The chemical problem at this site is a greasy patch with a charged rim. The target is an abortive infection bacteriophage resistance protein from bacteria, and the sequence shown may be one domain of it. Its helices offer A55, A58, F59, A62, V63, V65 and Y66, a surface that suits apolar side chains. Around that patch sit K67, K70, R73 and R217, all positively charged, along with the polar H215. A binder has to cover the first group without neglecting the second. Every structure and every binding outcome described here is computed; nothing was measured.

Target sequence: MQIDDPLRAERKLAQLGYYRLSGFWYPAREFKMSGQQQELCEVTGKPLRLDTFHAATAFDAAVGVYKFDKQLRMLMLDAIERLEVHLKTVMAHEVGYHDPMAYTNAKFVLRKWTQTYTDGRGNLRNKWTEWSQKQQSHIVRSREDCIQWHLRSGKSIPVWVAVEAWDFGDLSEFFELLSHKYQNLIVARLGLDNARILSRWMQQTSHLRNRCAHHARIWNQASPNPLGVSADPYFQKLGLDQQALTRLYGLVAVMWFLLQKFAPGSTWINDVADLIDTKPDMPGCTFKAMGFPDETGFPRKRFGLG

The binder is a small helical protein. Its second helix supplies L39, L42, Y43 and I46 to the greasy patch, while E35 pairs with R73 and E45 with R217. Its third helix adds F54, M61, I62 and F66, and E65 pairs with K67. This is the first current lead.

Starting binder sequence: MEFTEEEKEEMREEMKKRLREEAKEEGFDPEEMAEMIALLDLYFEINGLEDPSFFDEVIEMIIKEFR

Predicted structure:
Amino acid sequence: MQIDDPLRAERKLAQLGYYRLSGFWYPAREFKMSGQQQELCEVTGKPLRLDTFHAATAFDAAVGVYKFDKQLRMLMLDAIERLEVHLKTVMAHEVGYHDPMAYTNAKFVLRKWTQTYTDGRGNLRNKWTEWSQKQQSHIVRSREDCIQWHLRSGKSIPVWVAVEAWDFGDLSEFFELLSHKYQNLIVARLGLDNARILSRWMQQTSHLRNRCAHHARIWNQASPNPLGVSADPYFQKLGLDQQALTRLYGLVAVMWFLLQKFAPGSTWINDVADLIDTKPDMPGCTFKAMGFPDETGFPRKRFGLG
Amino acid sequence: MEFTEEEKEEMREEMKKRLREEAKEEGFDPEEMAEMIALLDLYFEINGLEDPSFFDEVIEMIIKEFR
Repeated sequence: MQIDDPLRAERKLAQLGYYRLSGFWYPAREFKMSGQQQELCEVTGKPLRLDTFHAATAFDAAVGVYKFDKQLRMLMLDAIERLEVHLKTVMAHEVGYHDPMAYTNAKFVLRKWTQTYTDGRGNLRNKWTEWSQKQQSHIVRSREDCIQWHLRSGKSIPVWVAVEAWDFGDLSEFFELLSHKYQNLIVARLGLDNARILSRWMQQTSHLRNRCAHHARIWNQASPNPLGVSADPYFQKLGLDQQALTRLYGLVAVMWFLLQKFAPGSTWINDVADLIDTKPDMPGCTFKAMGFPDETGFPRKRFGLG
Repeated sequence: MEFTEEEKEEMREEMKKRLREEAKEEGFDPEEMAEMIALLDLYFEINGLEDPSFFDEVIEMIIKEFR
């Protein structure tokens, strides 16, 4: 920020409706009176210098955290998009093999979700009906070429085409609706052995994706719903305590677990490690706030990185 | 002077409104404005709601950061 003359700034403010330096801008005047001496001095009891310096320092810190968080959002979205494509493929394969129209067929859905029930607020709900209406709406509004072609041709839309109209939240919801048979087939194909763990991973990844897409900060975001982990040795050495399972580190760990299954050449975890180690050095922006096990940086050795 | 939590929220919303108005006048698109709001939110989180006399300056600094 550059201010030439505090009296000029005050006059300018009186003339402009958008630039108001309430209470008069005399920090610049004080710098002229004392700063020429280079101002590093702090302790000289210069309150106006402290006020101006504090405001500029706070802004620079905010810019640093903002840029860091924005890069985090971009890097997370990269992994989420790859996971989304792979999950679409796996889920469409496991149900579409049996019936191309499986996503419209209650036979594939856990029976309790096809029945009306009363939720915790007393409302009547039916998850199958609600999902069917939602996914049909997504298909009708889709801009995907393959879906548009099927609609114009009057053809039925098989599940491997329909998934292109779904976002990550739709995939998560469809997985939860499926009977245990199909959930277990999908889980096994992803290298897991527990459908509840995968369901939680998909829910939390969908929340992360939505925050990234809406420009919301993610570096210090905590979830009320912790992730679970499997008995796979990969997780046992990562230092995933309760806090980590509600924070960014936990999501990085589960997304990398999945990414390794279908993209073995990926360097995503190295890119994450490099970015995390550029964390701004300011109060409150700590490695532990992101869920990492200590304050030394990204735990590269726990991930087998050099 | 201490502000109530409701007064602090009103101040945050007033600053966001002013930032959107100025950014719109300068021709920034909605996505750029959303990023400016994200930066302003981080400024509030780090700095708190300090002297309101700096609000116009903070808005100008944000606008310049995106030019």

**Trial 1: position 56**

Does D to E at position 56 weaken or strengthen predicted binding to the target?

Result: Neither; it is predicted to hold steady, and the current lead stays as it is. Position 56 is on the binder's third helix, and neither the aspartate nor the glutamate makes a steady contact with the target. The substitution keeps the negative charge and lengthens the side chain by one carbon. With the charge unchanged and no partner in reach, little difference is perhaps to be expected, although the modelled pose does shift.

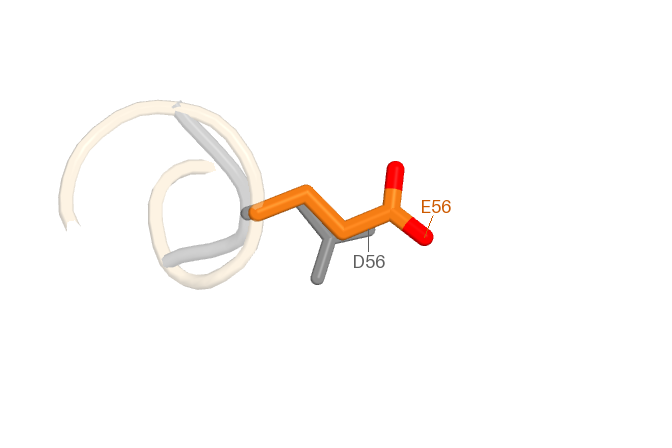
D to E at position 56, with the old side chain in gray and the new one in orange, the old binder laid onto the new pose; no target residue is close enough to be drawn in blue. Each close-up shows one of several predicted models, with close polar atoms joined by dashes; only those that persist from model to model count as bonds in the text.

**Trial 2: positions 31, 38 and 46**

Would you be so kind as to tell me whether the variant with E to D at position 31, A to N at position 38 and I to L at position 46 is predicted to bind more tightly or more loosely than the current lead?

Result: More tightly, by prediction, and this variant becomes the current lead. All three residues are on the binder's second helix. E31 makes only slight contact with the target's H215, whereas D31 hydrogen-bonds to it and rests against it. A38 touches Y66; N38 keeps that contact and adds a side-chain hydrogen bond to the backbone of H215. At position 46, isoleucine reaches A62, V65 and M282, while leucine keeps only A62. Elsewhere, the binder's F55 gains contact with Y19. The new polar contacts around H215 may account for the gain, but the three substitutions arrive together and none can be credited alone.

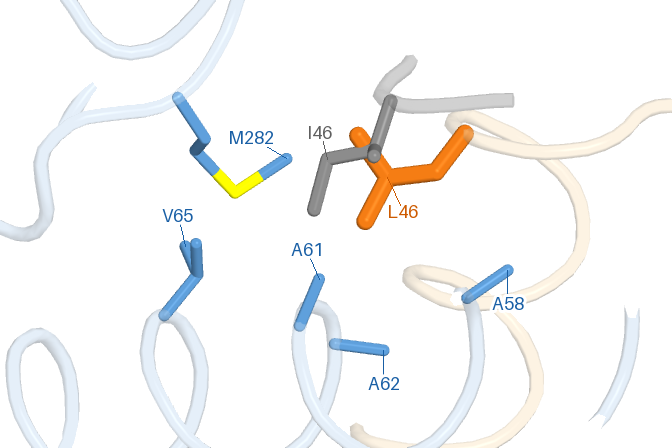
I to L at position 46, one of the three substitutions, beside target residues A58, A61, A62, V65 and M282.

**Trial 3: position 45**

Does the variant with E to Y at position 45 outperform the current lead at predicted binding?

Result: No, it is predicted to underperform by a wide margin, and the lead is kept. E45, on the second helix, forms a salt bridge with the target's R217 and a hydrogen bond to N220. For the tyrosine variant the modelling settles on no dependable placement, so its contacts cannot be read. A likely reason for the drop is charge: tyrosine is neutral here and cannot replace glutamate as a partner for R217.

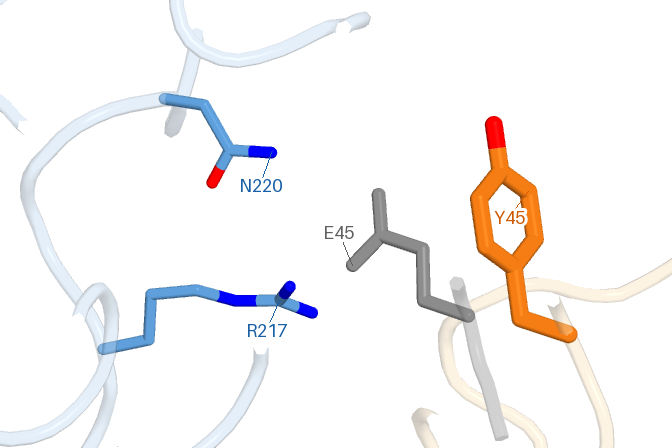
E to Y at position 45, laid onto the earlier design's pose, beside target residues R217 and N220.

**Trial 4: position 34**

Can you tell me, please, whether predicted binding to the target gets worse or better with A to S at position 34?

Result: Most likely neither, so the lead does not change. A34 is on the second helix, against the target's H215, and S34 keeps that contact. Serine is only slightly larger than alanine, which probably explains why the swap is tolerated. Its added hydroxyl gains no recorded hydrogen bond to the target. The binder's L46 loses its contact with A62 as the pose shifts, with no clear cost in the prediction.

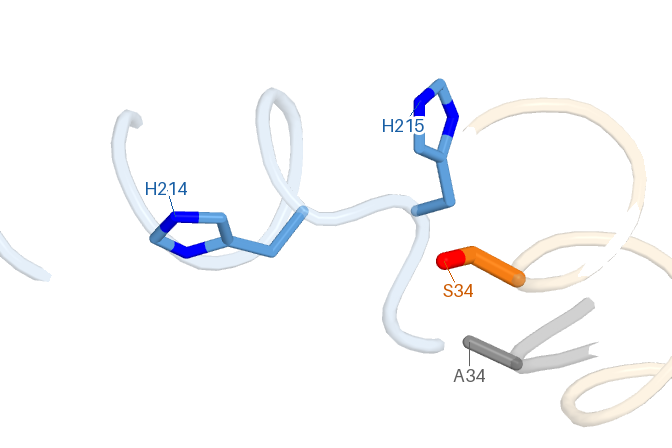
A to S at position 34, beside target residues H214 and H215.

**Trial 5: positions 38, 54 and 61**

Do N to S at position 38, F to L at position 54 and M to L at position 61, made together, weaken or strengthen predicted binding?

Result: Neither; the prediction is steady, and the lead remains. S38 does what N38 did, touching Y66 and hydrogen-bonding through its side chain to the backbone of H215. On the third helix, L54 still covers D51 and T52 and also reaches A55, while L61 keeps F59 and adds V43 and T44. The binder's D41 gains a salt bridge with R217, but F55 loses Y19. The level result fits substitutions that largely preserve polarity at 38 and greasiness at 54 and 61, though opposing effects within the set could also cancel.

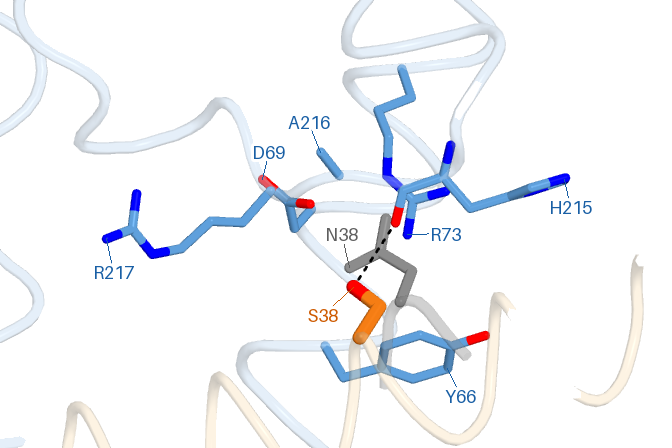
N to S at position 38, one of the three substitutions, beside target residues Y66, D69, R73, H215, A216 and R217.

**Trial 6: position 46**

Would you kindly say whether the variant with L to A at position 46 is predicted to bind more tightly or more loosely than the current lead?

Result: Neither; it is predicted to bind about as well, and the lead stands. L46 is on the second helix, touching the target's A62. The shorter A46 touches A58 and M282 instead. Two contacts elsewhere disappear: the hydrogen bond from E45 to N220, and F55 against Y19. Alanine is smaller but still apolar, which may be enough at a position where leucine itself makes just one contact.

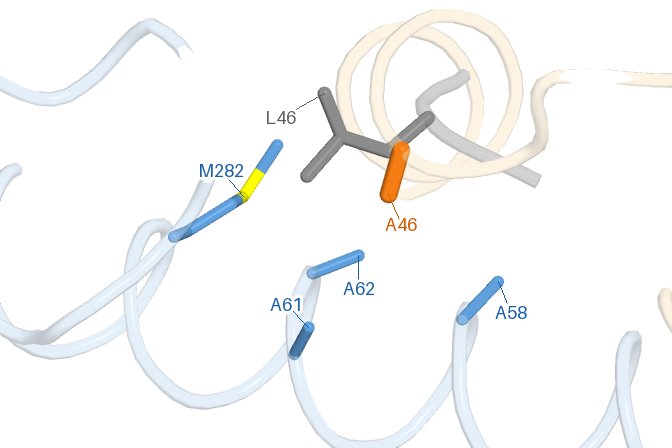
L to A at position 46, beside target residues A58, A61, A62 and M282.

**Trial 7: positions 3, 39 and 46**

Does the variant with F to N at position 3, L to F at position 39 and L to V at position 46 outperform the current lead at predicted binding?

Result: No, it is predicted to underperform, and the lead is retained. Position 3 is in a loop and has no steady target contact with either residue. F39, on the second helix, touches the same four target residues as L39: F59, A62, V63 and Y66. V46 exchanges A62 for V65. The clearest losses are elsewhere: D31 gives up both its hydrogen bond and its packing against H215, and N38 moves from Y66 to H215. Losing the polar contact at D31 may contribute, but the trial cannot say which substitution causes it.

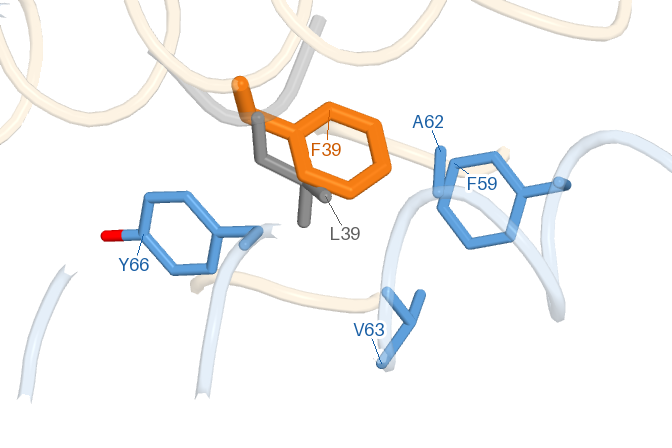
L to F at position 39, one of the three substitutions, beside target residues F59, A62, V63 and Y66.

**Trial 8: position 34**

Can you tell me, please, whether predicted binding gets worse or better with A to G at position 34?

Result: Worse, most likely, and the lead holds. A34 rests on the target's H215; G34 has no side chain beyond hydrogen and scarcely meets it. F55 also loses its contact with Y19. The missing methyl group is a plausible cause, since serine, which keeps the contact with H215, is predicted to do as well as alanine.

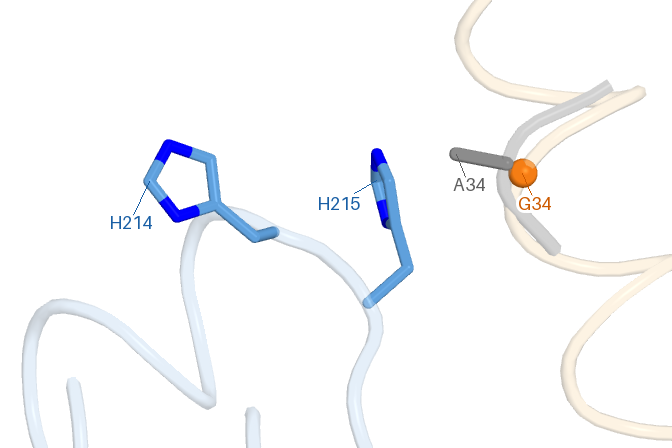
A to G at position 34, beside target residues H214 and H215.

**Trial 9: position 65**

Does E to F at position 65 weaken or strengthen predicted binding to the target?

Result: It is predicted to strengthen it, and F65 joins the current lead. E65 is on the third helix, where it touches V63 and forms a salt bridge with K67. F65 gives up the salt bridge but lies against V63, Y66 and K67. Elsewhere, L42 loses a contact with R217. The larger, apolar ring probably suits V63 and Y66 well enough to outweigh the lost charge pair.

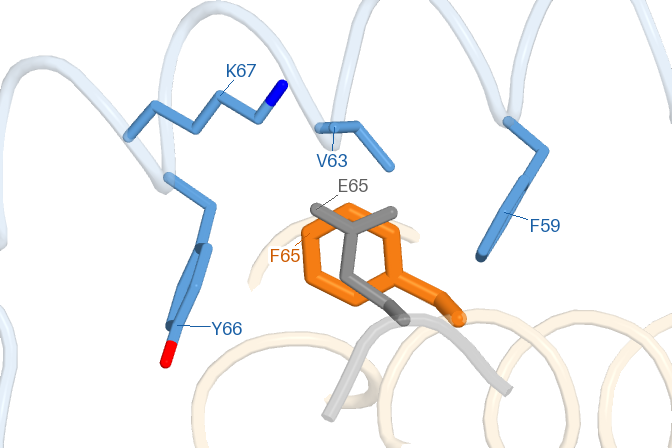
E to F at position 65, beside target residues F59, V63, Y66 and K67.

**Trial 10: position 64**

Would you be so good as to tell me whether the variant with K to V at position 64 is predicted to bind more tightly or more loosely than the current lead?

Result: Much more loosely, by prediction, so K64 stays in the lead. Position 64 is on the third helix, next to F65, yet neither lysine nor valine makes a steady contact with the target. L42 even gains contact with R217 in the shifted pose. The substitution removes a positive charge and leaves a shorter, apolar side chain, but the contacts do not explain so large a drop.

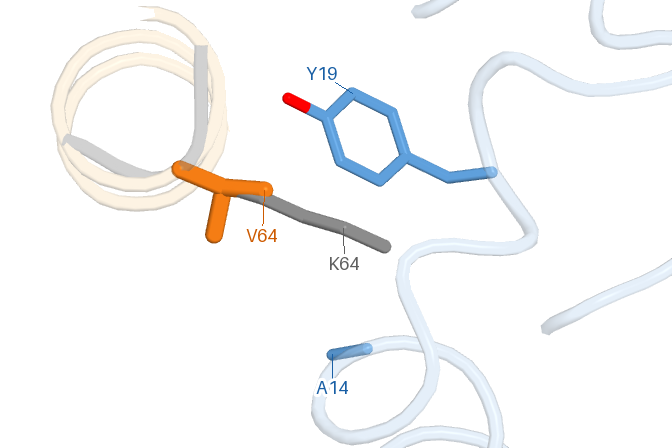
K to V at position 64, the old binder laid onto the new pose, near target residues A14 and Y19.

**Trial 11: position 39**

Does the variant with L to F at position 39 outperform the current lead at predicted binding?

Result: No, it is predicted to underperform badly, and L39 is kept. L39 is central to the second helix's greasy face, touching F59, A62, V63 and Y66. With phenylalanine there, the modelling gives no placement that can be trusted, so no new contacts can be described. Phenylalanine is bulkier than leucine, and this part of the interface may lack room for it. The same substitution was also part of the weaker set in trial 7.

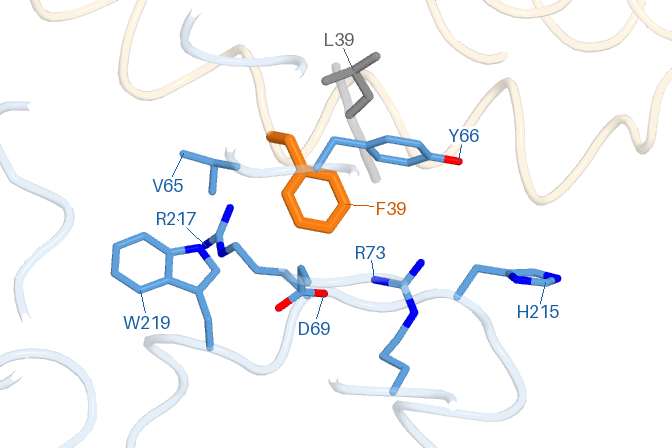
L to F at position 39, beside target residues V65, Y66, D69, R73, H215, R217 and W219.

**Trial 12: position 65**

Can you tell me, please, whether predicted binding gets worse or better with F to K at position 65?

Result: Much worse, most likely, and F65 remains in the lead. F65 lies against V63, Y66 and K67 on the target. Lysine puts a positive charge close to K67, which is also positive. Repulsion between like charges is the likely problem, and it fits the earlier results here: glutamate pairs with K67, and phenylalanine brings no charge at all.

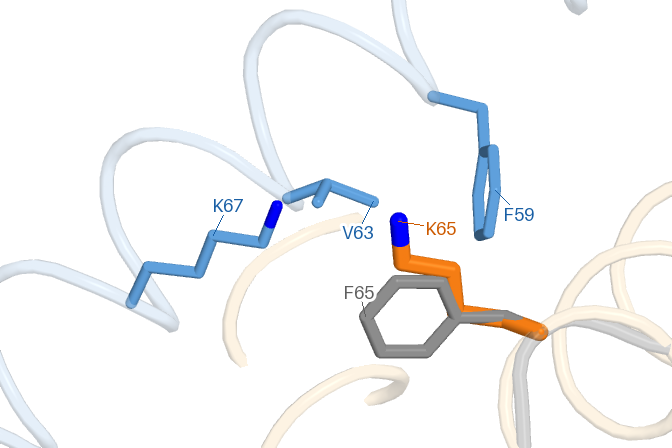
F to K at position 65, the old binder laid onto the new pose, beside target residues F59, V63 and K67.

**Trial 13: position 57**

Does E to L at position 57 weaken or strengthen predicted binding?

Result: Neither; it is predicted to be steady, and the lead is unchanged. E57, on the third helix, has no steady target contact, while L57 touches T52. An extra contact is not always an extra gain. Leucine is apolar and the threonine hydroxyl is polar, so this pairing may offer little.

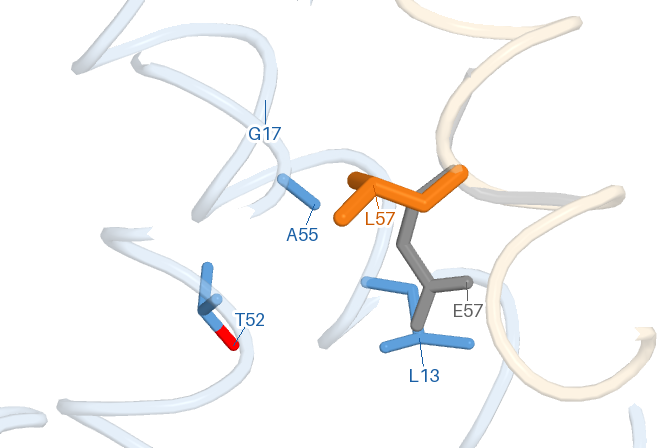
E to L at position 57, the old binder laid onto the new pose, beside target residues L13, G17, T52 and A55.

**Trial 14: position 45**

Might you tell me whether the variant with E to D at position 45 is predicted to bind more tightly or more loosely than the current lead?

Result: Neither; the prediction puts it about level, and E45 stays. E45 touches R217, forms a salt bridge with it and hydrogen-bonds to N220. The shorter D45 keeps the salt bridge but loses the hydrogen bond. Retaining the negative charge beside R217 is probably what matters most, since neutral tyrosine at this position is predicted to do far worse.

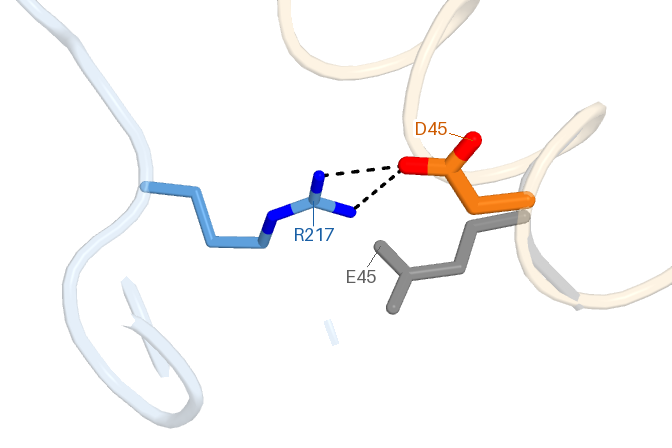
E to D at position 45, the old binder laid onto the new pose, beside target residue R217.

**Trial 15: position 54**

Does the variant with F to Y at position 54 outperform the current lead at predicted binding?

Result: No, they are predicted to perform alike, and F54 is kept. F54, on the third helix, lies against D51 and T52. Y54 keeps both, adds A55 and makes a side-chain hydrogen bond to the backbone of D51. L42 also regains contact with R217. Tyrosine keeps the aromatic ring, which may explain why nothing is lost; why the added hydrogen bond brings no predicted gain is not clear from the contacts.

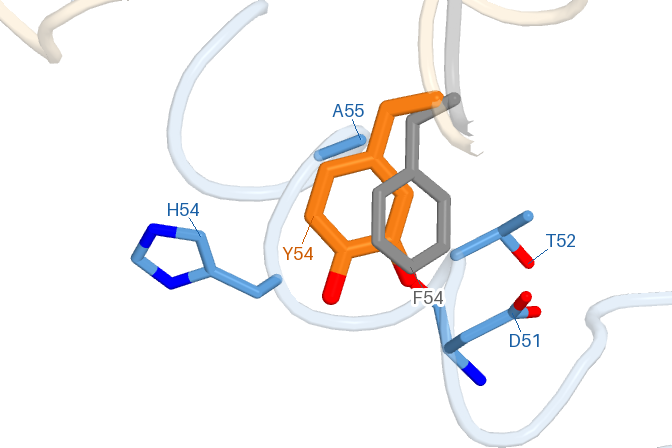
F to Y at position 54, the old binder laid onto the new pose, beside target residues D51, T52, H54 and A55.

**Trial 16: position 34**

Can you tell me, please, whether predicted binding gets worse or better with A to G at position 34, now that the lead carries F65?

Result: Worse, most likely, and A34 stays. The contacts repeat those of trial 8: alanine rests on H215 and glycine hardly reaches it. Seeing the same predicted loss in two versions of the binder supports the inference that the small methyl group is useful here.

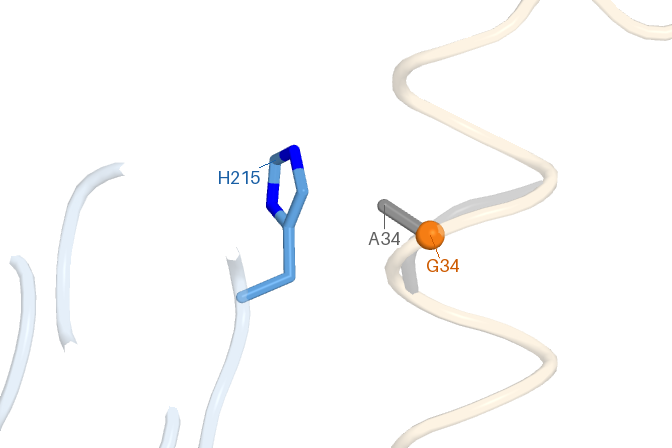
A to G at position 34, the old binder laid onto the new pose, beside target residue H215.

**Trial 17: position 42**

Does L to T at position 42 weaken or strengthen predicted binding to the target?

Result: It is predicted to strengthen it, and T42 enters the lead. L42, on the second helix, touches V65 and Y66. T42 is smaller and partly polar; it keeps V65 and exchanges Y66 for A62. Next door, D41 gains a salt bridge with R217. That bridge may help, but it also appeared in trial 5 without a predicted gain, so the contacts do not settle the reason.

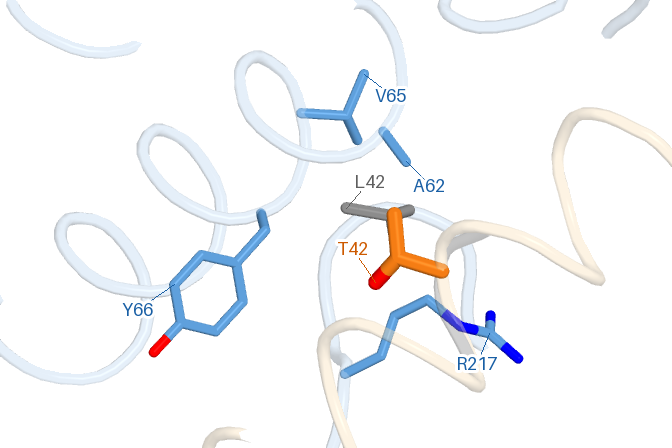
L to T at position 42, the old binder laid onto the new pose, beside target residues A62, V65, Y66 and R217.

The best design overall is therefore the lead after trial 17, carrying D31, N38, T42, L46 and F65. It is predicted to bind far better than the starting binder.

Final binder sequence: MEFTEEEKEEMREEMKKRLREEAKEEGFDPDEMAEMINLLDTYFELNGLEDPSFFDEVIEMIIKFFR

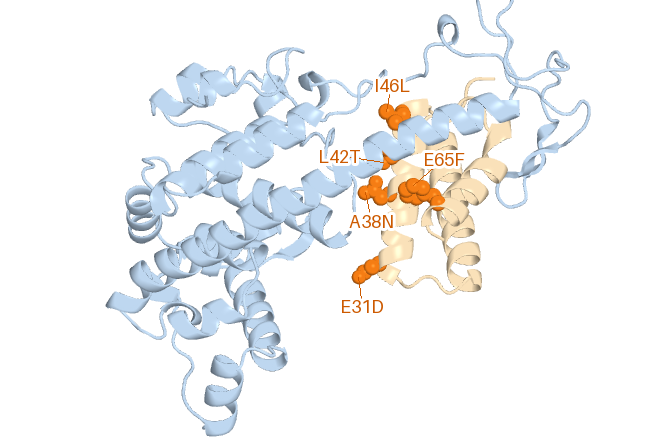
The whole final complex, with the target in pale blue, the binder in pale orange and the side chains that differ from the start as orange spheres.

**What this target wants from a binder**

The predictions favor an apolar core held in place by well-matched charges. Leucine at position 39 covers F59, A62, V63 and Y66, and phenylalanine is best avoided there. Y43, M61, I62 and F66 contribute to the same greasy contact; of these, only M61 was varied, and leucine was tolerated there as part of a set. Position 54 accepts phenylalanine or tyrosine, and perhaps leucine. Position 46 accepts leucine or alanine, while valine was tried only in a set that lost.

Near H215, position 34 needs a small side chain, alanine or serine, but not glycine. A short polar residue at 38, asparagine or serine, can hydrogen-bond to the H215 backbone. D31 also contacts H215, though its own share of the gain is unproven.

Beside R217, position 45 favors an acid, glutamate or aspartate, over tyrosine. E35 meets Y66, H215 and R73 in the final model, but it was never varied. Near K67, position 65 favors phenylalanine over glutamate, and a positive charge should be avoided. Threonine is favored over leucine at 42, and lysine over valine at 64, for reasons the contacts leave open.